# Mutating a nanobody against an FeS cluster biogenesis domain-containing protein

Target, an FeS cluster biogenesis domain-containing protein: MVKMTIEADALNLLEKRGYSKFPLLLIVDGGGGDYSIEGGSCSLGADYSIIALDTRQTDSRYPIEIQTNTDLKIYTSDYDLAFLGDNLVLYIKDTTLHLRNDGGLLTGNVKLAKASDIAEAAKRGQLYDKNC

Starting nanobody (VHH): QVQLVESGGGLVQAGGSLRLSCTASGRSISDYAMAWFRQAPGKERDRVSAIAPDGSLTWYHDSVKGRFTISRDNAKNTVYLQMNSLKPEDTAVYYCAAIAKYVTDPGDPSIYWGQGTQVTVSS

Folding the sequences together gives this model.
């Protein structure tokens, strides 16, 4: 069973930015796929993203629900789970969203994106996240 | 179809080292995350380590962090687990896994498993 604690400030950020209406995905993004926001040009390779779906219907490619201390519905896959470890914590530090597990920090900059925005950028031949 | 064959297991004294190899056939592993799992008698299969397709991200279970190193050589279709400072608690059958981000062919599993290789660490 995969568990994640979402600290209050992180929950507030997600709610304020509109990430509480629809199911969320927690993914490891190395470029490619429907929810990628990095075109593989980031110098550090794969990174962690939270993607808000654009309906209440889940995506069957991400069938694993992460148990949280909140009402958020967060899902992942066997692929992504391989890099998540145990006892995840999502929290704010230095104004950015961080993810850690029992082994330590996974990333100090969890990327946020909405699936509809990613799809719209892809239609224009653009990357959603140009800040790499 | 992907077939995975592990090698390099054996008997070693505590404090010793082993290097496991896992060679894939059928498809290139360049599109797969590769992982090592282990299963001790009477216990469930546990995650040990994982490595992204391009090697840019690795993950280690706390119990092995600092002692084990995962690596991959996509040109040889092989993933490795270097195990140093072995402890009796590391005794298990070690399994290689290839994990697809997307299932491209109908009927393919999301995870391909090897048959396992025994590692026994004596005190």
């Amino acid at each position: 069973m995969v568990k994640m604690t979402i600290e209050a400030d992180a929950l507030n950020l997600l709610e304020k930015r509109g990430y509480s209406k629809f199911p969320l995905l927690l993914i490891v993004d190395g470029g490619g796929g429907d929810y990628s926001i990095e075109g593989g040009s980031c110098s550090l390779g794969a990174d962690y993203s939270i993607i808000a779906l654009d309906t209440r219907q889940t995506d069957s490619r991400y069938p694993i629900e992460i148990q949280t201390n909140t009402d958020l519905k967060i899902y992942t896959s066997d692929y992504d789970l391989a890099f998540l470890g145990d006892n995840l914590v999502l929290y704010i530090k230095d104004t950015t969203l961080h993810l850690r597990n029992d082994g330590g920090l996974l990333t100090g900059n969890v990327k946020l994106a909405k699936a509809s925005d990613i799809a719209e950028a892809a239609k224009r031949g653009q990357l959603y996240d140009k800040n790499c | 179809q992907v077939q995975l064959v592990e090698s390099g297991g054996g008997l070693v004294q505590a404090g010793g080292s082993l290097r496991l190899s896992c060679t894939a056939s059928g498809r290139s592993i360049s599109d797969y995350a590769m992982a090592w799992f282990r299963q001790a008698p009477g216990k469930e299969r546990d995650r040990v380590s994982a490595i992204a397709p391009d090697g840019s991200l690795t993950w280690y279970h706390d119990s092995v962090k600092g002692r084990f190193t995962i690596s991959r050589d996509n040109a040889k279709n092989t993933v490795y687990l270097q195990m140093n400072s072995l402890k009796p608690e590391d005794t298990a059958v070690y399994y290689c896994a290839a994990i697809a981000k997307y299932v491209t062919d109908p009927g393919d599993p999301s995870i391909y498993w090897g048959q396992g290789t025994q590692v026994t660490v004596s005190s």

The site centres on the target's D78–F83 helix, flanked by strand residues V28, D47 and Y48 and several loops. The nanobody meets it with all three CDRs and part of its framework. Numbering is sequential along each chain, with no antibody scheme applied. All structures and binding effects here are computed predictions, not laboratory measurements.

Each mutant is built on and compared with the parent, meaning the best design so far.

## Around target Y79

P53A replaces a CDR2 proline that rests against target Y79. The predicted effect is negative. Alanine only grazes the tyrosine, so the proline ring probably supplies useful nonpolar surface, and it may also steady the loop.

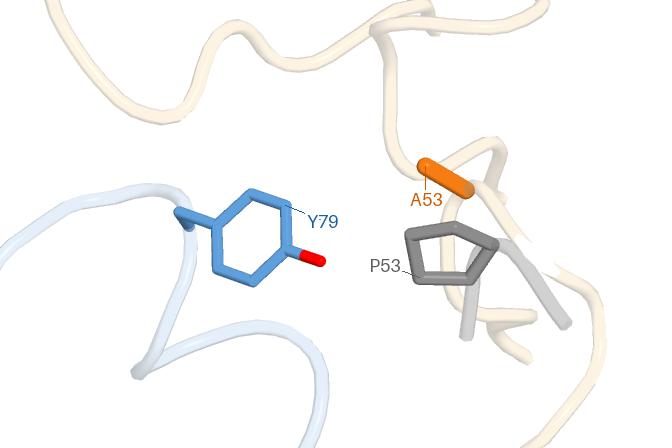
P53A beside target Y79, with the old side chain gray, the new one orange and target residues blue. In every panel, a dashed line is a polar contact in that particular model; the text follows the consensus of the predictions, so the two can differ.

In CDR3, I99P changes an isoleucine lying against target D78 and Y79. Here the predicted effect is strongly negative, and the mutant cannot be reliably placed on the target. Proline lacks a backbone NH and restricts the chain, so it may distort CDR3 besides removing the isoleucine's packing.

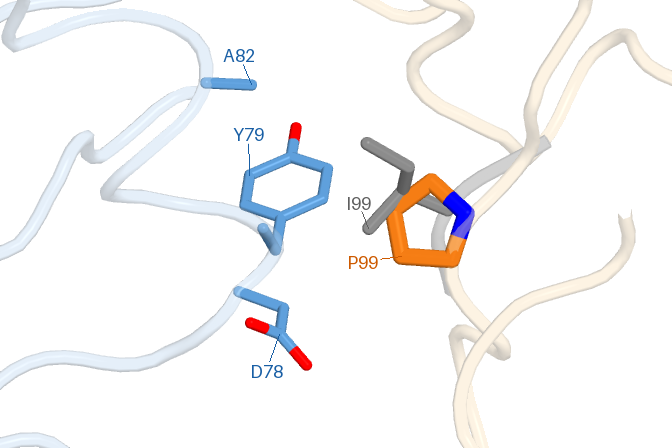
I99P laid onto the parent's pose, with target D78, Y79 and A82.

## CDR2, from target G45 to G85

S56D puts a charge on a binder position that only brushes target L44, G45 and A46. The predicted effect is neutral, and the parent stays. Aspartate settles against G45 but forms no salt bridge, so it seems to add little.

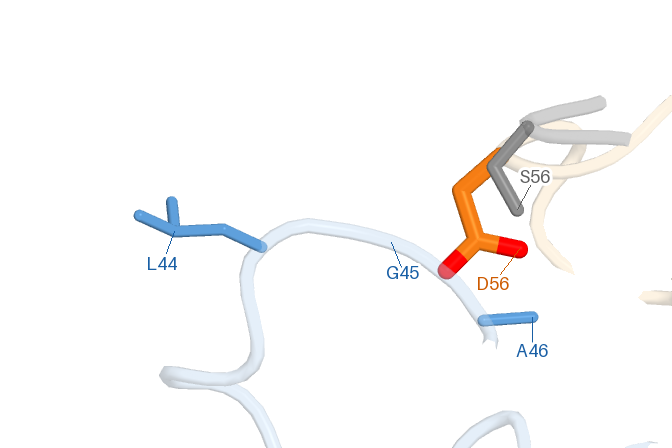
S56D with target L44, G45 and A46.

The next mutant combines S56I, at that same lightly engaged serine, with L57E, whose leucine contacts target A46, Y48 and F83. Together they have a negative predicted effect. I56 finds no lasting partner. E57 touches G45 and A46 and hydrogen-bonds to the A46 backbone, but leaves both aromatic rings, while binder R47 loses its bond to the target L81 backbone. Lost hydrophobic packing is a plausible cause, though the mutations are not separated.

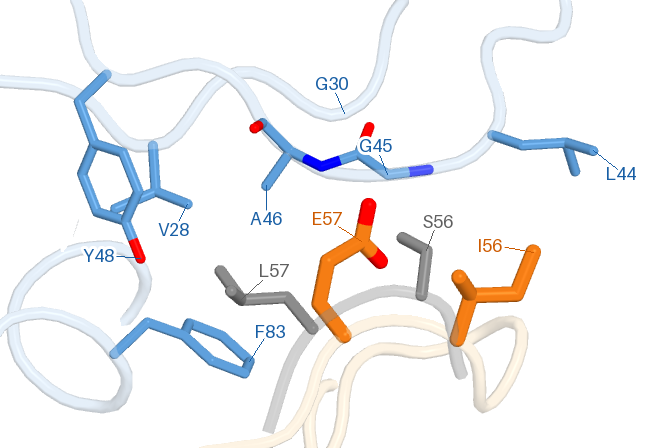
L57E and S56I near target G45, A46, Y48 and F83.

W59Y shrinks a CDR2 aromatic that sits on target F83 and G85. The predicted effect is positive, and Y59 is carried forward. Tyrosine keeps the same partners, and binder S56 now rests on target G45. The contacts explain little, but a smaller ring may let CDR2 seat more comfortably.

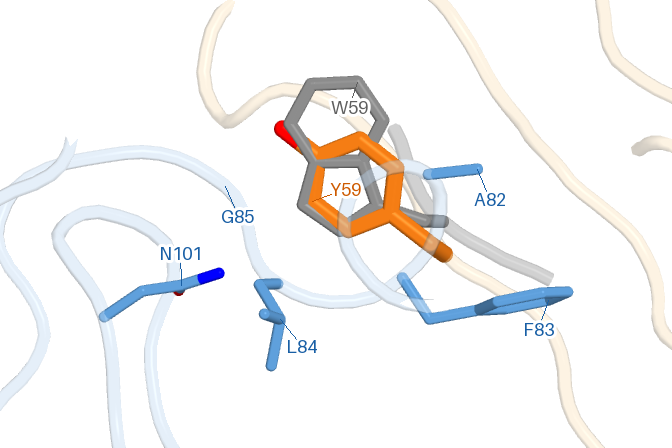
W59Y with target A82, F83, L84 and G85.

A33I and L57I arrive together. In the parent, CDR1's A33 touches target Y79 and F83, while L57 reaches target V28, A46, Y48 and F83. The predicted effect is strongly negative, with no dependable bound arrangement. Isoleucine may be too bulky where alanine meets the helix, or its branching near the backbone may fit poorly at 57. Either mutation could be responsible.

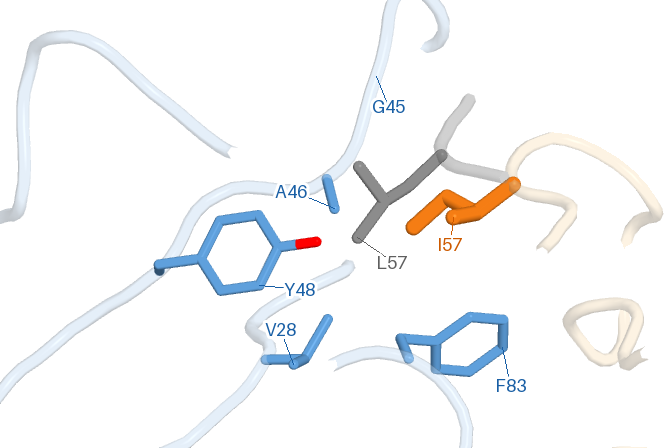
L57I among target V28, A46, Y48 and F83.

## CDR3 at target R61 and Y62

Y102H alters a CDR3 tyrosine that contacts target G33, R61 and Y62 and hydrogen-bonds to Y62. The predicted effect is neutral, so Y102 remains. Histidine still lies against R61 and Y62 without the hydrogen bond, suggesting that a flat ring does most of the work.

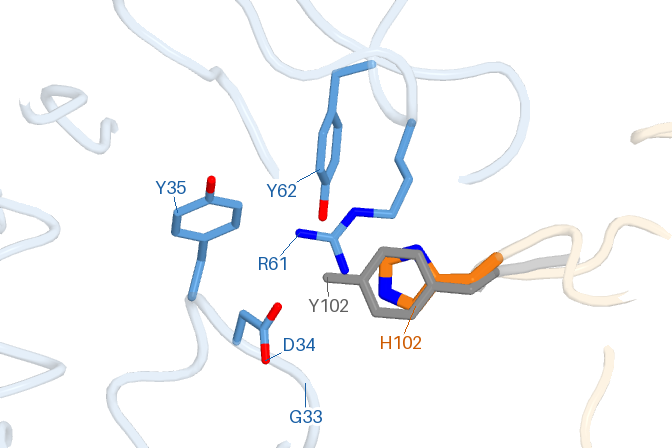
Y102H with target G33, R61 and Y62.

Y102F removes that same tyrosine's hydroxyl, alongside I51L at a CDR2 residue that scarcely reaches target F83. Predicted binding is essentially unchanged, and neither mutation is kept. F102 retains only R61. Binder R47 loses its bond to the target L81 backbone, and binder S56 loses its hold on target G45 and A46. Those interactions appear dispensable here, unless something offsets their loss.

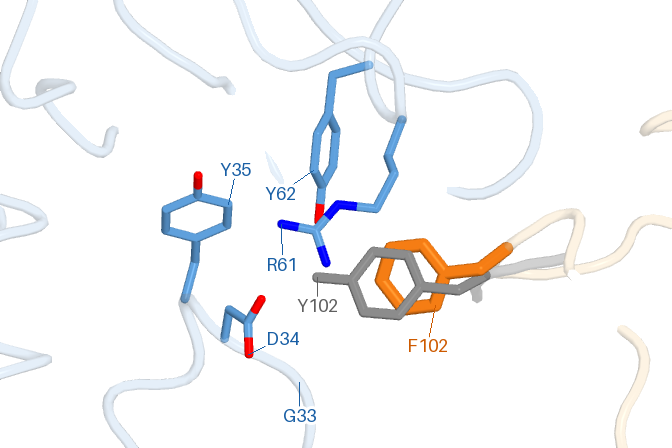
Y102F beside target G33, D34, R61 and Y62.

## The surface around target F83

Y59F is paired with S110Y. Binder Y59 lies on target F83 and G85, and CDR3's S110 hydrogen-bonds to target D78. The pair's predicted effect is positive, making this the new parent. F59 spreads across target A82, F83, L84 and G85, whereas Y110 gives up the D78 bond and only skims target R61. A wholly nonpolar ring plausibly suits this greasy stretch, but neither mutation can be credited alone.

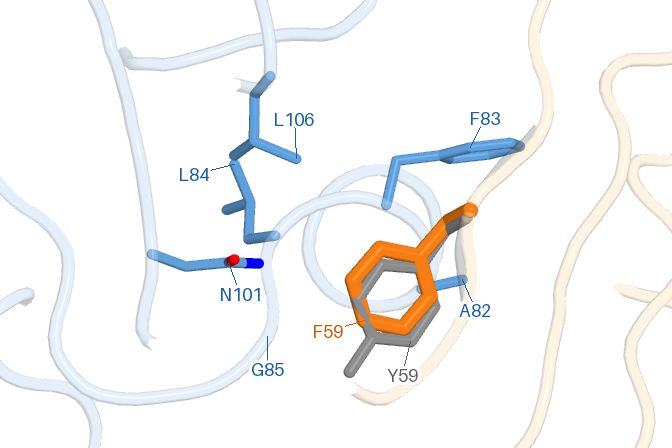
Y59F with target A82, F83, L84, G85 and L106.

A52L enlarges a CDR2 alanine that touches target F83. Its predicted effect is positive, and L52 joins the parent. Leucine reaches target V28 and Y79 as well as F83, apparently filling hydrophobic space that alanine leaves empty.

Other binder residues adjust too. F59 trades target A82 for L106, Y102 gains contact with target Y62 and a bond to the D34 backbone, and S56 releases target G45 and A46. Some of the benefit may come from this resettling.

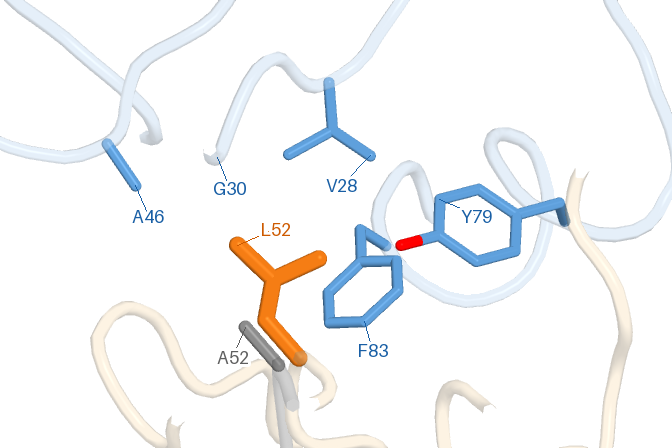
A52L among target V28, Y79 and F83.

L57S puts a small polar residue in place of the leucine now touching target V28, A46 and F83. The predicted effect is negative. Serine stays against A46 and hydrogen-bonds to its backbone, but loses V28 and F83. As with glutamate earlier, a backbone bond seems a poor exchange for hydrophobic coverage, and this time the mutation is isolated.

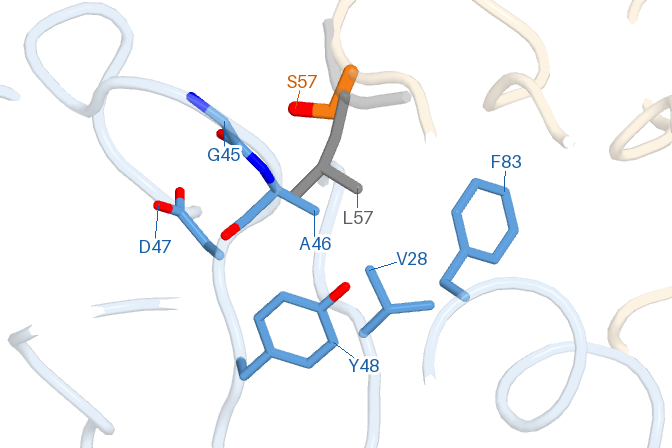
L57S with target V28, A46 and F83.

L52K comes with A100G. Binder L52 sits among target V28, Y79 and F83, while A100 has only a glancing contact with Y79. For this pair, the predicted effect is negative. K52 keeps F83, bonds to the target D29 backbone and forms a salt bridge with D47, but abandons V28 and Y79. Binder K101 gains a salt bridge to target D80, while binder L57 shifts from target V28 and A46 to D47. The new charge pairs may not repay the lost packing and the cost of stripping water from lysine. Glycine could also loosen CDR3.

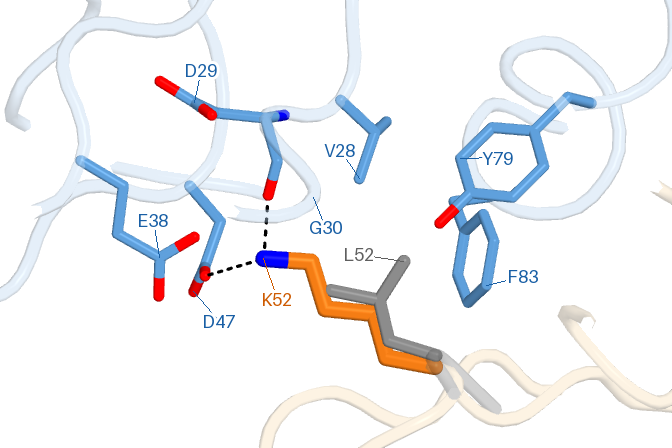
L52K near target V28, D29, D47, Y79 and F83.

## CDR2 and CDR3 around the helix

I51V trims the binder isoleucine at the fringe of target F83. The predicted effect is neutral, leaving the parent in place. Valine is just as marginal a contact. Binder F59 regains target A82 and binder H61 bonds to target D86, without evident benefit.

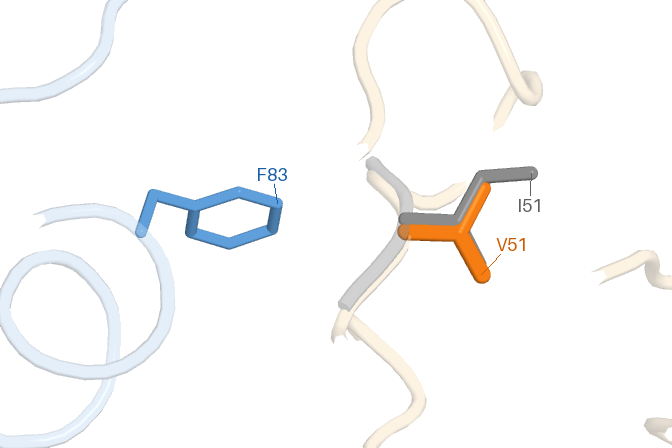
I51V and target F83.

Y102R replaces the ring that lies against target G33, R61 and Y62 and bonds to Y62 and the D34 backbone. This has a negative predicted effect. Arginine keeps only a faint contact with G33. Since histidine and phenylalanine are tolerated in an earlier parent, the likely problem is losing the ring, bringing a positive charge near target R61, or both.

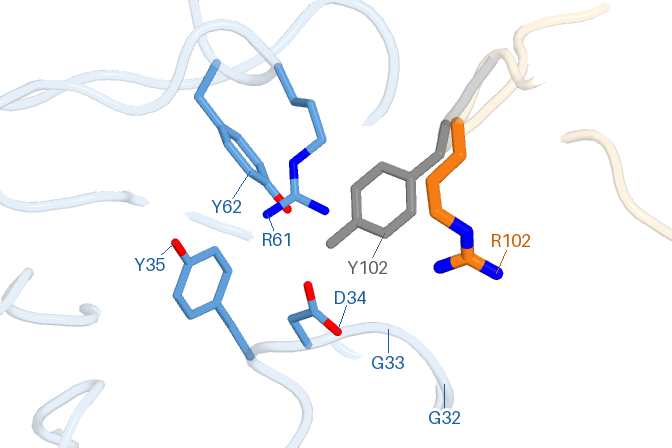
Y102R with target G33, D34, R61 and Y62.

L52Q swaps the leucine between target V28, Y79 and F83 for a polar residue of similar size. The predicted effect comes out negative. Glutamine touches target A46, Y79 and F83 and hydrogen-bonds to Y79, yet both it and binder L57 lose V28. Together with the lysine mutant, this suggests that the pocket favors nonpolar bulk over added polar bonds.

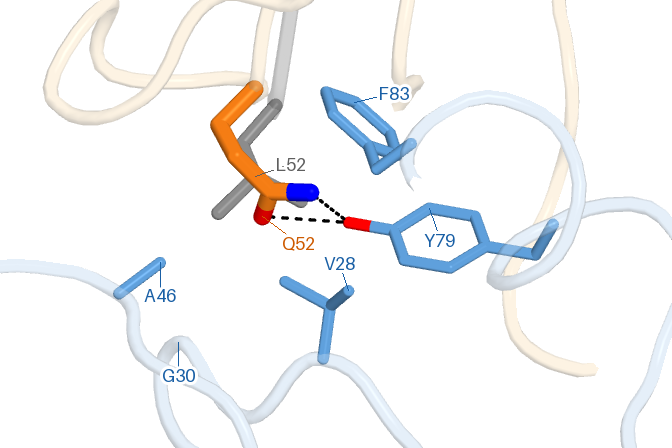
L52Q among target V28, A46, Y79 and F83.

I51F introduces a large ring where the binder's isoleucine hardly meets target F83. The predicted effect is negative. F51 is no more engaged, binder P53 and H61 gain contacts with target Y79 and D86 respectively, and binder L57 loses target V28. Direct contacts do not explain the result. With valine and leucine tolerated, the ring may crowd the nanobody's interior and shift CDR2.

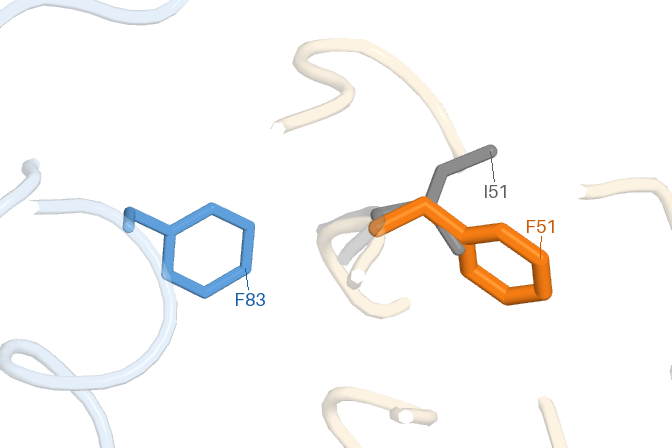
I51F beside target F83.

## The whole interface

The best design carries A52L, W59F (by way of tyrosine) and S110Y. Its predicted effect relative to the start is strongly positive, and its interface is modelled with confidence.

Final nanobody: QVQLVESGGGLVQAGGSLRLSCTASGRSISDYAMAWFRQAPGKERDRVSAILPDGSLTFYHDSVKGRFTISRDNAKNTVYLQMNSLKPEDTAVYYCAAIAKYVTDPGDPYIYWGQGTQVTVSS

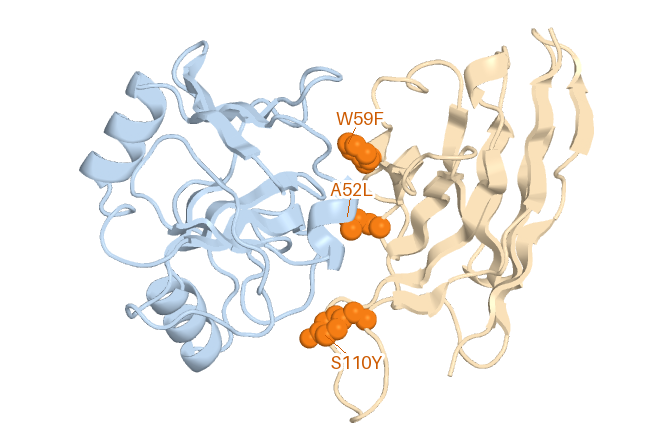
The final complex, with the target pale blue, the binder pale orange and side chains that differ from the start as orange spheres.

The predictions favor hydrophobic coverage of target V28, Y79 and F83 and the adjoining loop. On the binder, that means leucines at 52 and 57 and a single aromatic ring at 59, with small A33 and A50 close against the helix. They also favor keeping P53, I99 and a ring at 102 facing target R61. Binder K101 and I111 line the helix, and framework R47, D62 and K65 complete the interface, though none of these is varied.

The predictions argue against polar or charged residues at binder 52 and 57, even when they add hydrogen bonds or salt bridges. They also disfavor proline at 99, arginine at 102, phenylalanine at 51, and the combination of isoleucines at 33 and 57.